Biochemist: The target is a GyrI-like small molecule binding domain-containing protein from Treponema.

Target sequence: MAGYDCTDKQKAETFGLSVMHIPEAEYAVVQLKGPVPDCIHQGWKYVMDTFFPEQGYRHAGTPDFEVYKEGDMYDKNYNMELWVPIIKE

Starting minibinder sequence: SIRRAREIILRGDSSASEEEILEFARRYLREEGLIGEQDFLFYAEDADGNPLASFLLDANGEVSNVPVR

This is the structural model for those sequences.
């Protein structure tokens, strides 16, 4: 093995960036079918009214986020995802 | 469904474009042997905290846009 393993630091420093890992989290990933923003609201309703009570999860308190794919987000057939961080109750 | 994802924050003074940051992220995961292992959420910021890039790089190698924080 070559001396010290500093490949990730050296590459980040080459681009002027440092690399920081955040601990792994579990997410409920909800498939949504547009349009935005209505599909996002429906996704949250599903998470709060159905997924959390039925599966015994709660919001983990770290950020949730949307994942946008290519396409027209205002199209009723637009596909995207809602990612909600979860922990077991 | 339930997925596991790891967040990686890239931080510092950089003139890299979003495309260059994505290429760095792909190379980083490849060299760390993490390609195909899980989903990775990347946030890149400059030294002042301004967003440079934000995206999800999934286990299949596909990139998707994620809103900045």
């Amino acid at each position: 093995m070559a001396g010290y393993d500093c490949t990730d630091k050296q590459k980040a420093e080459t681009f002027g960036l440092s690399v920081m890992h955040i601990p792994e989290a579990e997410y409920a990933v909800v498939q949504l079918k547009g349009p935005v923003p209505d599909c996002i609201h429906q996704g949250w309703k599903y998470v709060m009214d159905t997924f959390f009570p039925e599966q015994g999860y709660r919001h983990a308190g770290t950020p949730d986020f949307e994942v946008y794919k290519e396409g027209d987000m205002y199209d009723k057939n637009y596909n995207m995802e809602l990612w909600v961080p979860i922990i077991k109750e | 469904s339930i997925r596991r994802a790891r967040e990686i924050i890239l931080r510092g003074d950089s003139s890299a474009s979003e495309e260059e940051i994505l290429e760095f992220a792909r190379r980083y995961l490849r060299e760390e042997g993490l390609i195909g292992e899980q989903d990775f959420l990347f946030y890149a910021e400059d030294a002042d905290g301004n967003p440079l890039a934000s995206f999800l790089l999934d286990a299949n190698g596909e990139v998707s846009n994620v809103p900045v924080r």

Structural biologist: All the structures and changes in binding discussed here are predictions, not measurements.

Biochemist: What happens when the starting binder takes the mutations R6D+L56N+R69E?

Structural biologist: It is predicted to bind far more weakly. Originally, R6 in the binder's first strand lies against target H21, L56 in the third meets target V67 and W83, and R69 has no steady partner. The variant cannot be placed reliably. Making L56 polar may spoil a hydrophobic contact, but its effect is not isolated.

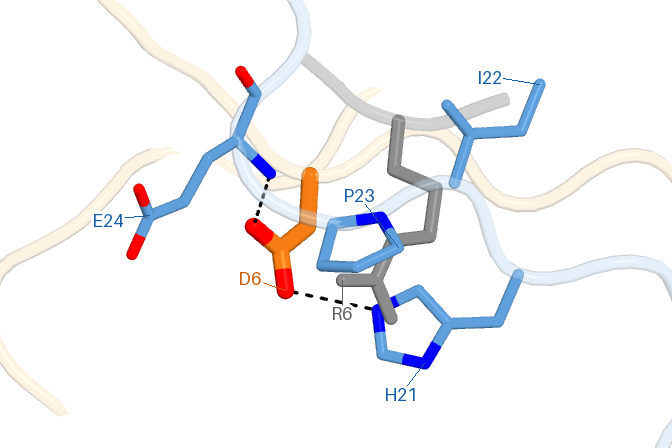
R6D is shown with the old side chain in gray, the new one in orange, and target H21, I22, P23 and E24 in blue. The close-ups each come from a single predicted structure, whose polar contacts are dashed; a bond that most other predictions lack is treated as absent in the text.

Biochemist: Back on the starting design, how does R6N+G12K+F24L fare?

Structural biologist: Predicted affinity is much lower. Binder N6 gains hydrogen bonds to target H21 and E24, and K12 meets target L17. However, position 24 in the binder's helix trades target F15 and V19 for L17, while binder R11 and S14 each lose a hydrogen bond. Those losses may outweigh the gains.

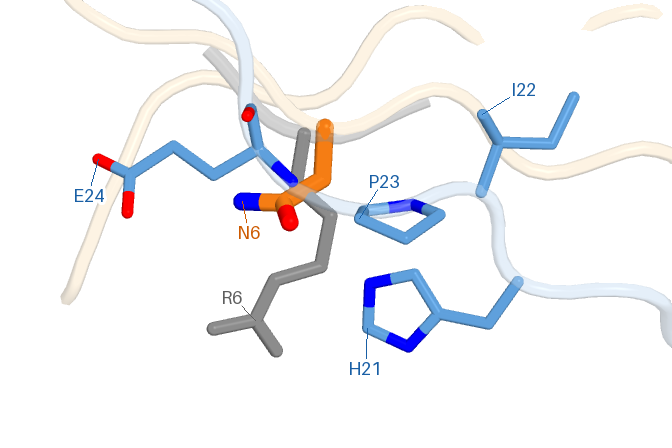
R6N is drawn beside target H21, I22, P23 and E24.

Biochemist: What about R3I+D13A+R69F?

Structural biologist: The calculation strongly disfavors it. Binder R3 normally pairs its backbone with target Y27 and rests against target V29 and W83, whereas D13 and R69 contribute little contact. Isoleucine may lack the reach of arginine, though without a dependable model of the new complex that remains a guess.

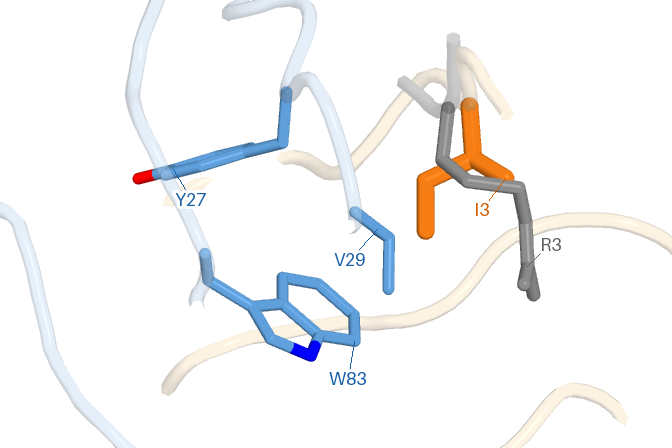
R3I appears with target Y27, V29 and W83.

Biochemist: The next trial combines a loop mutation with two in the fourth strand: S14L+V66L+P67N.

Structural biologist: That design is predicted to bind worse. Binder N67 gains hydrogen bonds with target E66, including one between backbones, and L66 reaches target V67 as well as F65. In the loop, though, leucine lacks the hydroxyl of S14, and the hydrogen bond to the backbone of target F15 disappears. Binder L10 also leaves target L17, so the cost may lie around that loop.

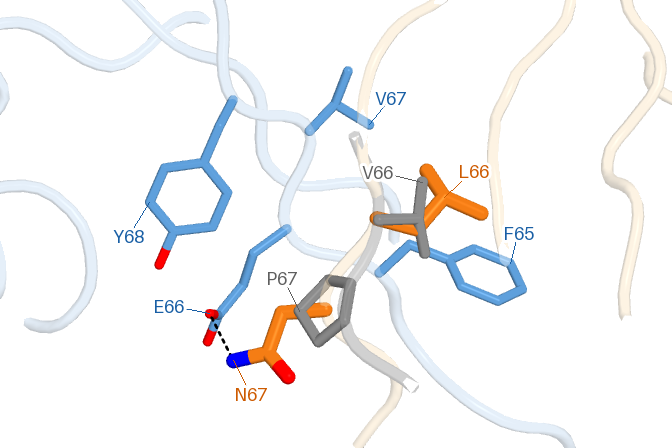
P67N and V66L are shown alongside target F65, E66, V67 and Y68.

Biochemist: And L10E+F24Y+N65W?

Structural biologist: It is far inferior by the score, so the starting design stays. No convincing bound arrangement emerges. Beforehand, binder L10 and F24 cover a hydrophobic patch made of target F15, L17 and V19, while N65 pairs with the backbone of target Y68. Glutamate probably suits that patch poorly, but either new aromatic side chain could also contribute.

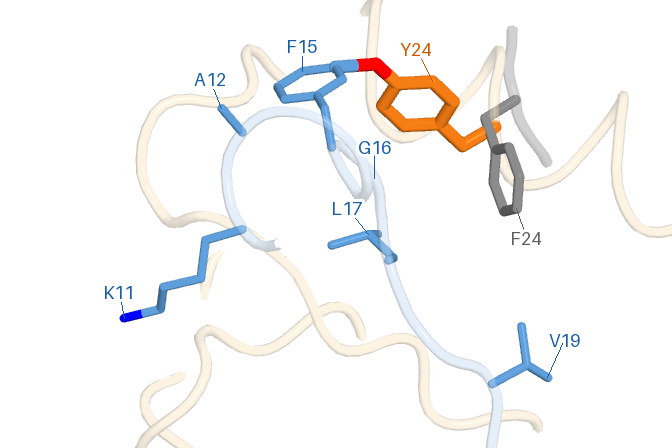
F24Y is seen among target residues including F15, L17 and V19.

Biochemist: What does L41F+P67V+R69H do?

Structural biologist: It is predicted to bind more tightly and becomes the best design so far. In the binder's second strand, L41 touches only target F65, whereas the broader ring of F41 also reaches target V67 and W83. Binder V67, with a backbone NH that proline lacks, pairs with target E66 while keeping contact with Y68. Binder H69 adds a backbone hydrogen bond with target D64 and another hydrogen bond to E66.

Fuller hydrophobic packing and longer strand pairing plausibly work together, although no single mutation can take the credit. The earlier design containing P67N also pairs with target E66, so that bond alone guarantees nothing.

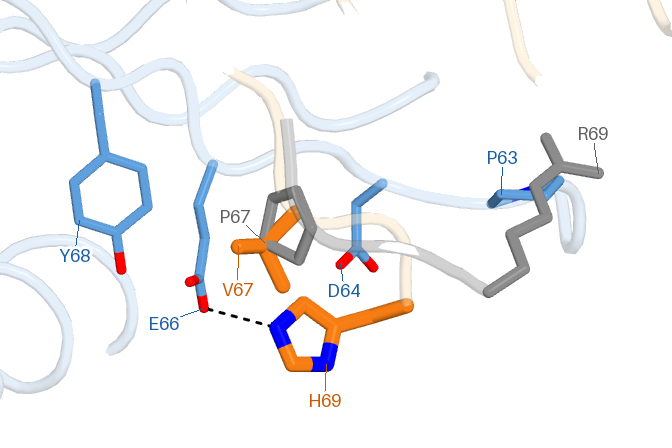
P67V and R69H are drawn with target P63, D64, E66 and Y68.

Biochemist: With those three carried forward, what comes of R6L+E20K+Y28M?

Structural biologist: Predicted affinity falls sharply, and the binder's placement becomes uncertain. Before the change, binder R6 touches target E24, E20 touches target F15, and Y28 hydrogen-bonds to target H21. Methionine cannot replace the tyrosine hydroxyl, and leucine removes a positive charge beside an acidic residue. Either could matter, as could the charge reversal in the helix.

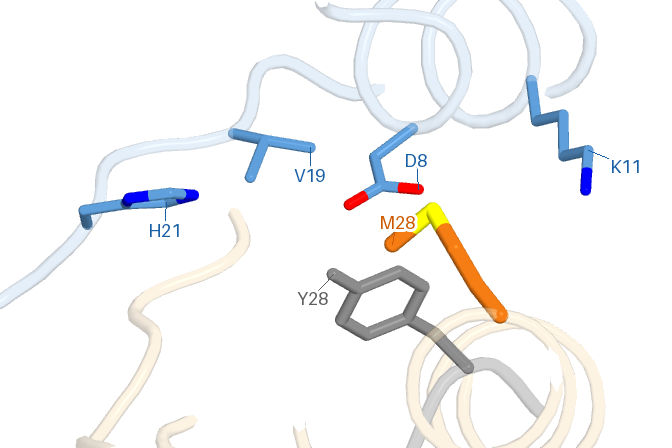
Y28M is shown near target D8, K11, V19 and H21.

Biochemist: How does L10K do on its own?

Structural biologist: It is predicted to bind much worse. Lysine still lies against target L17 and V19, just as leucine does, so lost partners do not explain the result. The likely cost is bringing a charged group, which prefers water, onto a hydrophobic surface. Touching the same residues need not mean suiting them equally well.

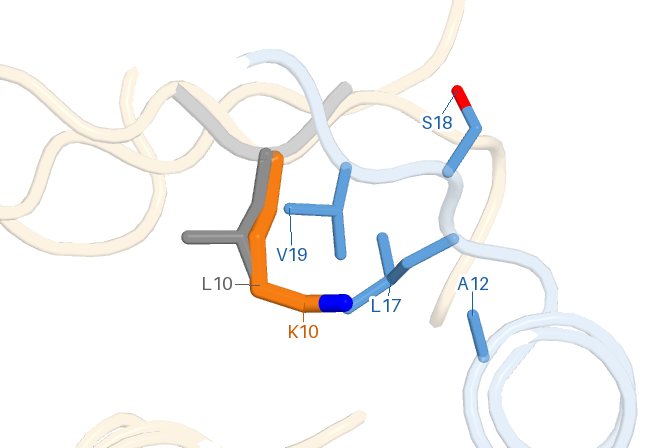
L10K appears beside target A12, L17, S18 and V19.

Biochemist: What about L10F+I21V+D39H?

Structural biologist: This combination is heavily disfavored by the calculation. Binder F10 keeps target L17 and V19, and H39 keeps target W83, but the shorter V21 only grazes target L17. Binder F24 loses target V19, and R4 loses its salt bridge to target E24, although binder E31 gains one to target K11. The hydrophobic patch may be sensitive to shape as well as polarity.

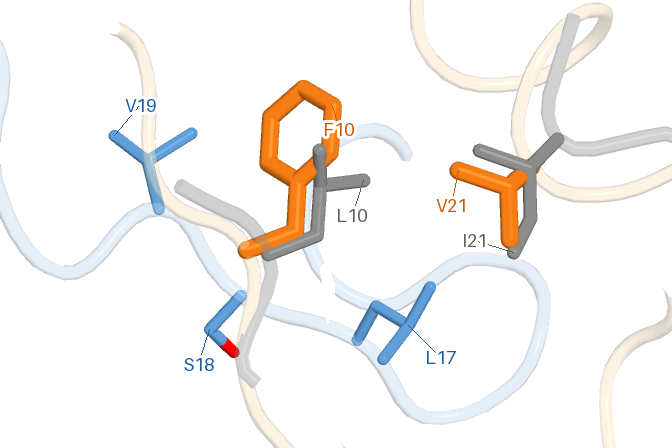
L10F and I21V are displayed with target L17, S18 and V19.

Biochemist: Where does I2A+E7I+D39E land?

Structural biologist: It is far inferior to the best design so far by the score, with no trustworthy complex to inspect. Binder I2 ordinarily nestles among target E26, F51, Y57 and I86, a site alanine would probably underfill. Binder E7 pairs with target I22 and D39 touches target W83, so those mutations may share the blame.

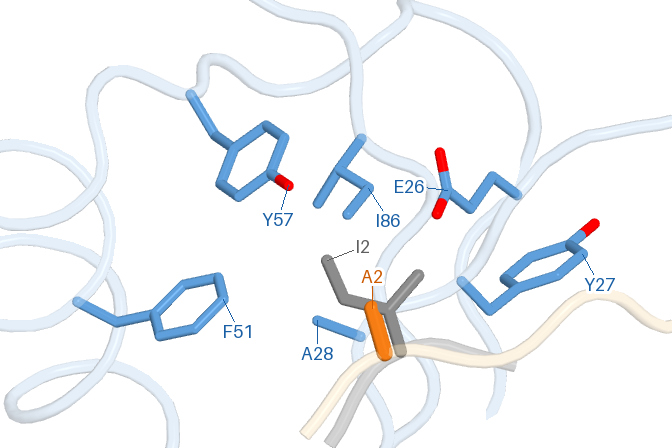
I2A is shown amid target residues including E26, F51, Y57 and I86.

Biochemist: And I2Y+E7P+S14A?

Structural biologist: Binding is predicted to be much weaker. Binder Y2 retains target F51, Y57 and I86 but loses E26, and binder R4 loses its salt bridge to that same glutamate. P7 still makes a backbone hydrogen bond with target I22. A14 gives up serine's contacts with target F15 and L17, so disturbances at both ends of the first strand may add up.

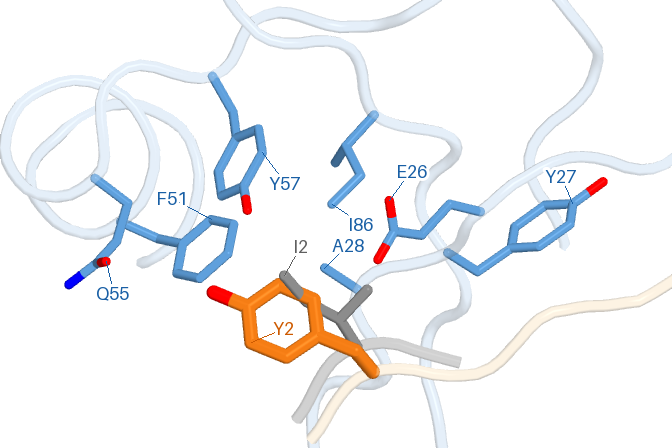
I2Y is drawn with nearby target residues, including F51, Q55, Y57 and I86.

Biochemist: What is the result of R4N+R6H+F41W?

Structural biologist: Predicted affinity is far lower, and the way this variant would sit is unresolved. Asparagine cannot reproduce the salt bridges from binder R4 to target E24 and E26, and R6H removes more positive charge nearby. Tryptophan might also be too bulky where binder F41 meets target F65, V67 and W83. This trial cannot separate those possibilities.

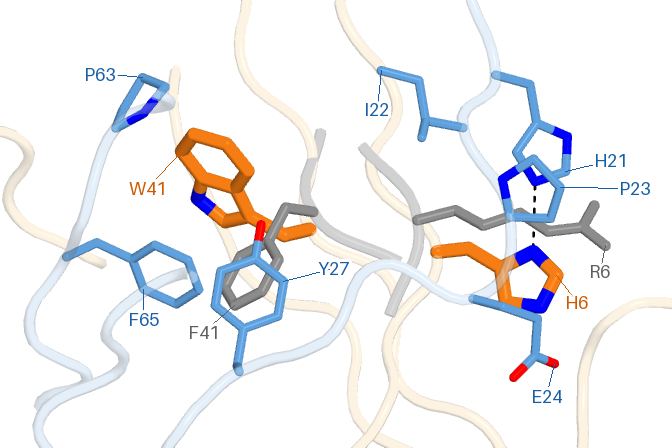
F41W and R6H appear with target residues including H21, E24, Y27 and F65.

Biochemist: How does N65P do on its own?

Structural biologist: It is predicted to bind better, and this is now the best design so far. The fourth-strand residue keeps its backbone hydrogen bond with target Y68, which proline can accept through its carbonyl. The contacts are unchanged and do not explain the gain. Proline's ring may hold the backbone in a shape suited to pairing.

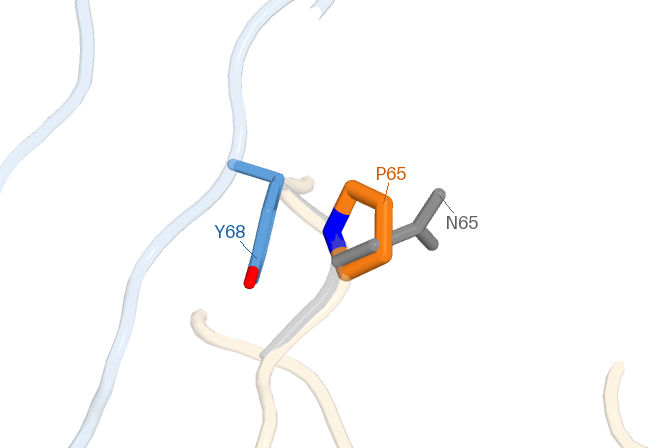
N65P is shown next to target Y68.

Biochemist: Keeping P65, what happens with E7R+R11E+V67H?

Structural biologist: The calculation disfavors it by a wide margin. Binder R7 touches target P23 and F65 but loses the backbone bond to I22, while binder I9 gains one to target H21. That suggests the first strand's pairing has shifted. Binder E11 stays paired with target S18, and H67 with target E66, although H67 loses valine's contact with target Y68.

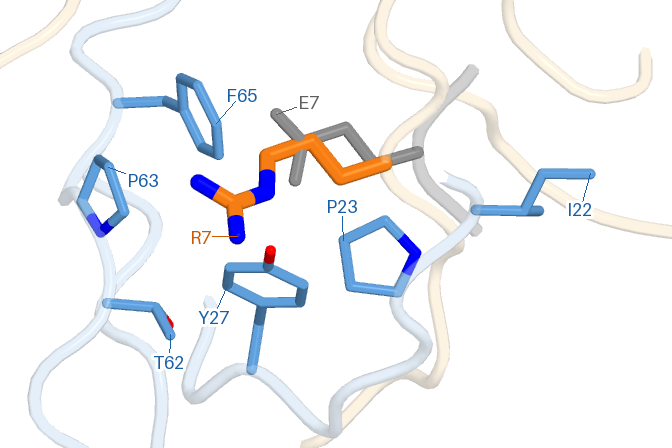
E7R is seen with target residues including I22, P23 and F65.

Biochemist: What about I8L+V67N+H69M?

Structural biologist: It is predicted to bind far more weakly. Binder position 8 moves from target H21 to V19 and I22, and binder E7 switches backbone partner from target I22 to P23, again suggesting a displaced strand. The fourth strand stays paired, but N67 loses target Y68 while gaining a hydrogen bond to target E66, and M69 loses histidine's bond to that glutamate.

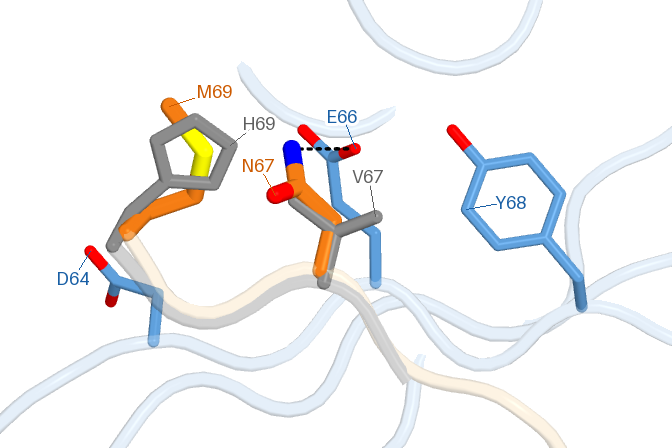
V67N and H69M are drawn beside target D64, E66 and Y68.

Biochemist: How does E20D+F24V+P65A compare?

Structural biologist: By the score, it is greatly inferior. Binder D20 still touches target F15, and A65 still pairs with target Y68. The smaller V24 meets target F15 instead of V19, and binder V66 loses target V67. Reduced hydrophobic coverage and the loss of proline's rigidity are both plausible causes.

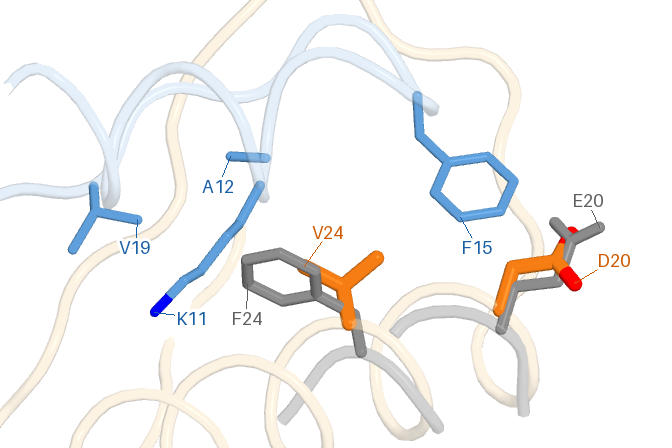
F24V and E20D are shown with target K11, A12, F15 and V19.

Biochemist: And I2V+L10I+F24D?

Structural biologist: Predicted affinity is much lower. Binder V2 no longer reaches target F51 or Y57, and neither I10 nor D24 retains target V19. Aspartate also puts a charge against target L17, while binder S14 loses its contacts. Several hydrophobic sites seem to suffer together, so the two conservative mutations cannot be judged separately.

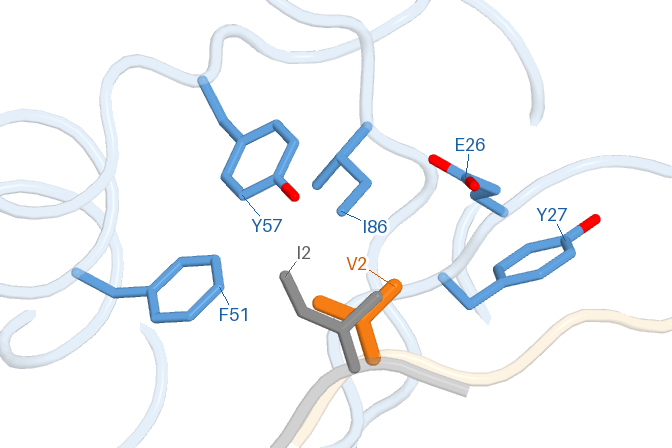
I2V appears among target E26, Y27, F51, Y57 and I86.

Biochemist: What does the loop mutation Q38M do?

Structural biologist: That variant is predicted to bind far worse. Binder Q38 only brushes target E24, whereas methionine settles against it. A nonpolar side chain might shield that carboxylate from water without offering a good hydrogen bond, but this small contact change does not readily explain such a large effect.

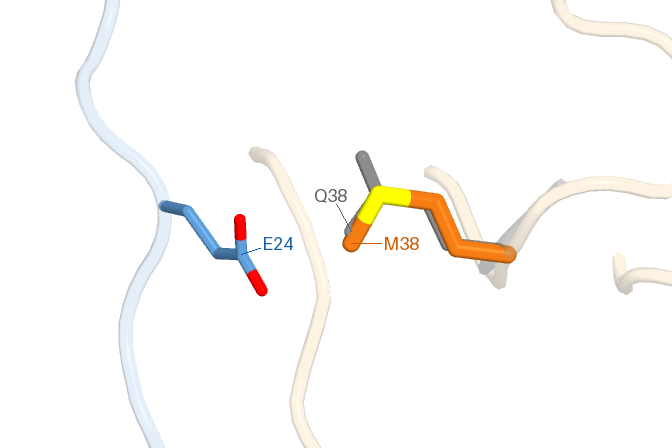
Q38M is displayed beside target E24.

Biochemist: And S14P?

Structural biologist: It is strongly disfavored by the calculation. Binder S14 hydrogen-bonds to the backbone of target F15 and touches target L17, while proline keeps neither contact. This single mutation supports the inference that serine anchors the loop, though proline could also distort it. The earlier designs with leucine or alanine here lose the same bond.

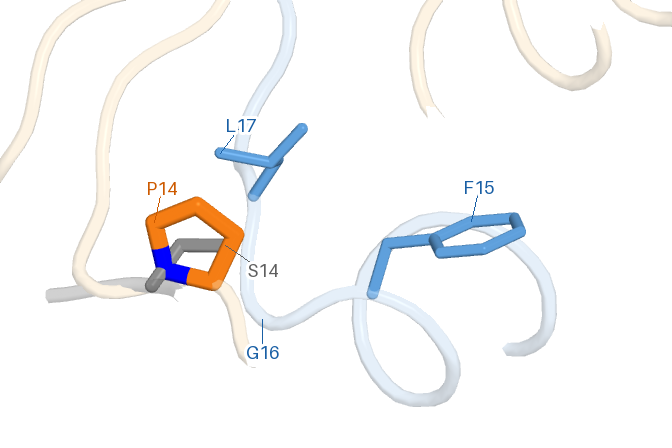
S14P is shown near target F15, G16 and L17.

Biochemist: Which design is best overall?

Structural biologist: The one carrying L41F+N65P+P67V+R69H. It is predicted to bind far more tightly than the starting design, and its interface is modelled with confidence.

Final sequence: SIRRAREIILRGDSSASEEEILEFARRYLREEGLIGEQDFFFYAEDADGNPLASFLLDANGEVSPVVVH

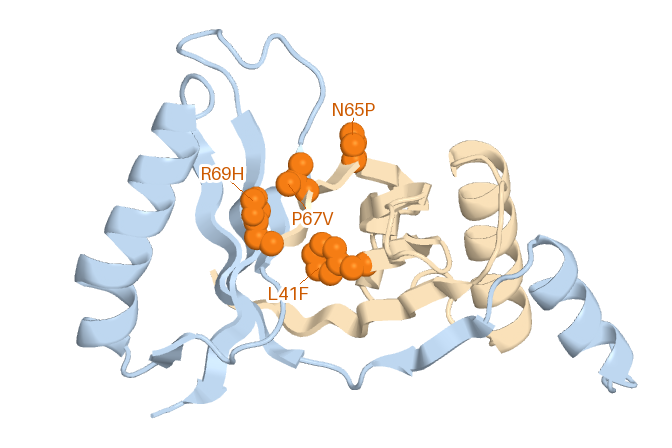
The whole final complex shows the target in pale blue and the binder in pale orange, with side chains that differ from the start as orange spheres.

Biochemist: So what does this target want from a binder?

Structural biologist: The predictions favor backbone pairing along two stretches: binder residues 1 to 11 with target S18 to V29, and binder residues 65 to 69 with target D64 to Y68. In the latter, proline at binder position 65 is favored on its own. Valine at 67 and histidine at 69 are favored as a group with phenylalanine at 41, which covers target F65, V67 and W83.

Elsewhere, the preferred binder keeps isoleucine at 2 against target F51, Y57 and I86, and hydrophobic L10, I21 and F24 over target L17 and V19. Its polar side chains have specific partners: R4 pairs with target E24 and E26, S14 with the backbone of target F15, and Y28 with target H21.

The clearest things to avoid in the binder are lysine at 10, proline at 14 and methionine at 38, each disfavored alone. With less certainty, because the mutations come in groups, the predictions also argue against shrinking positions 2 or 24, removing the charge at 4, or changing 7 and 8 in ways that shift the strand pairing.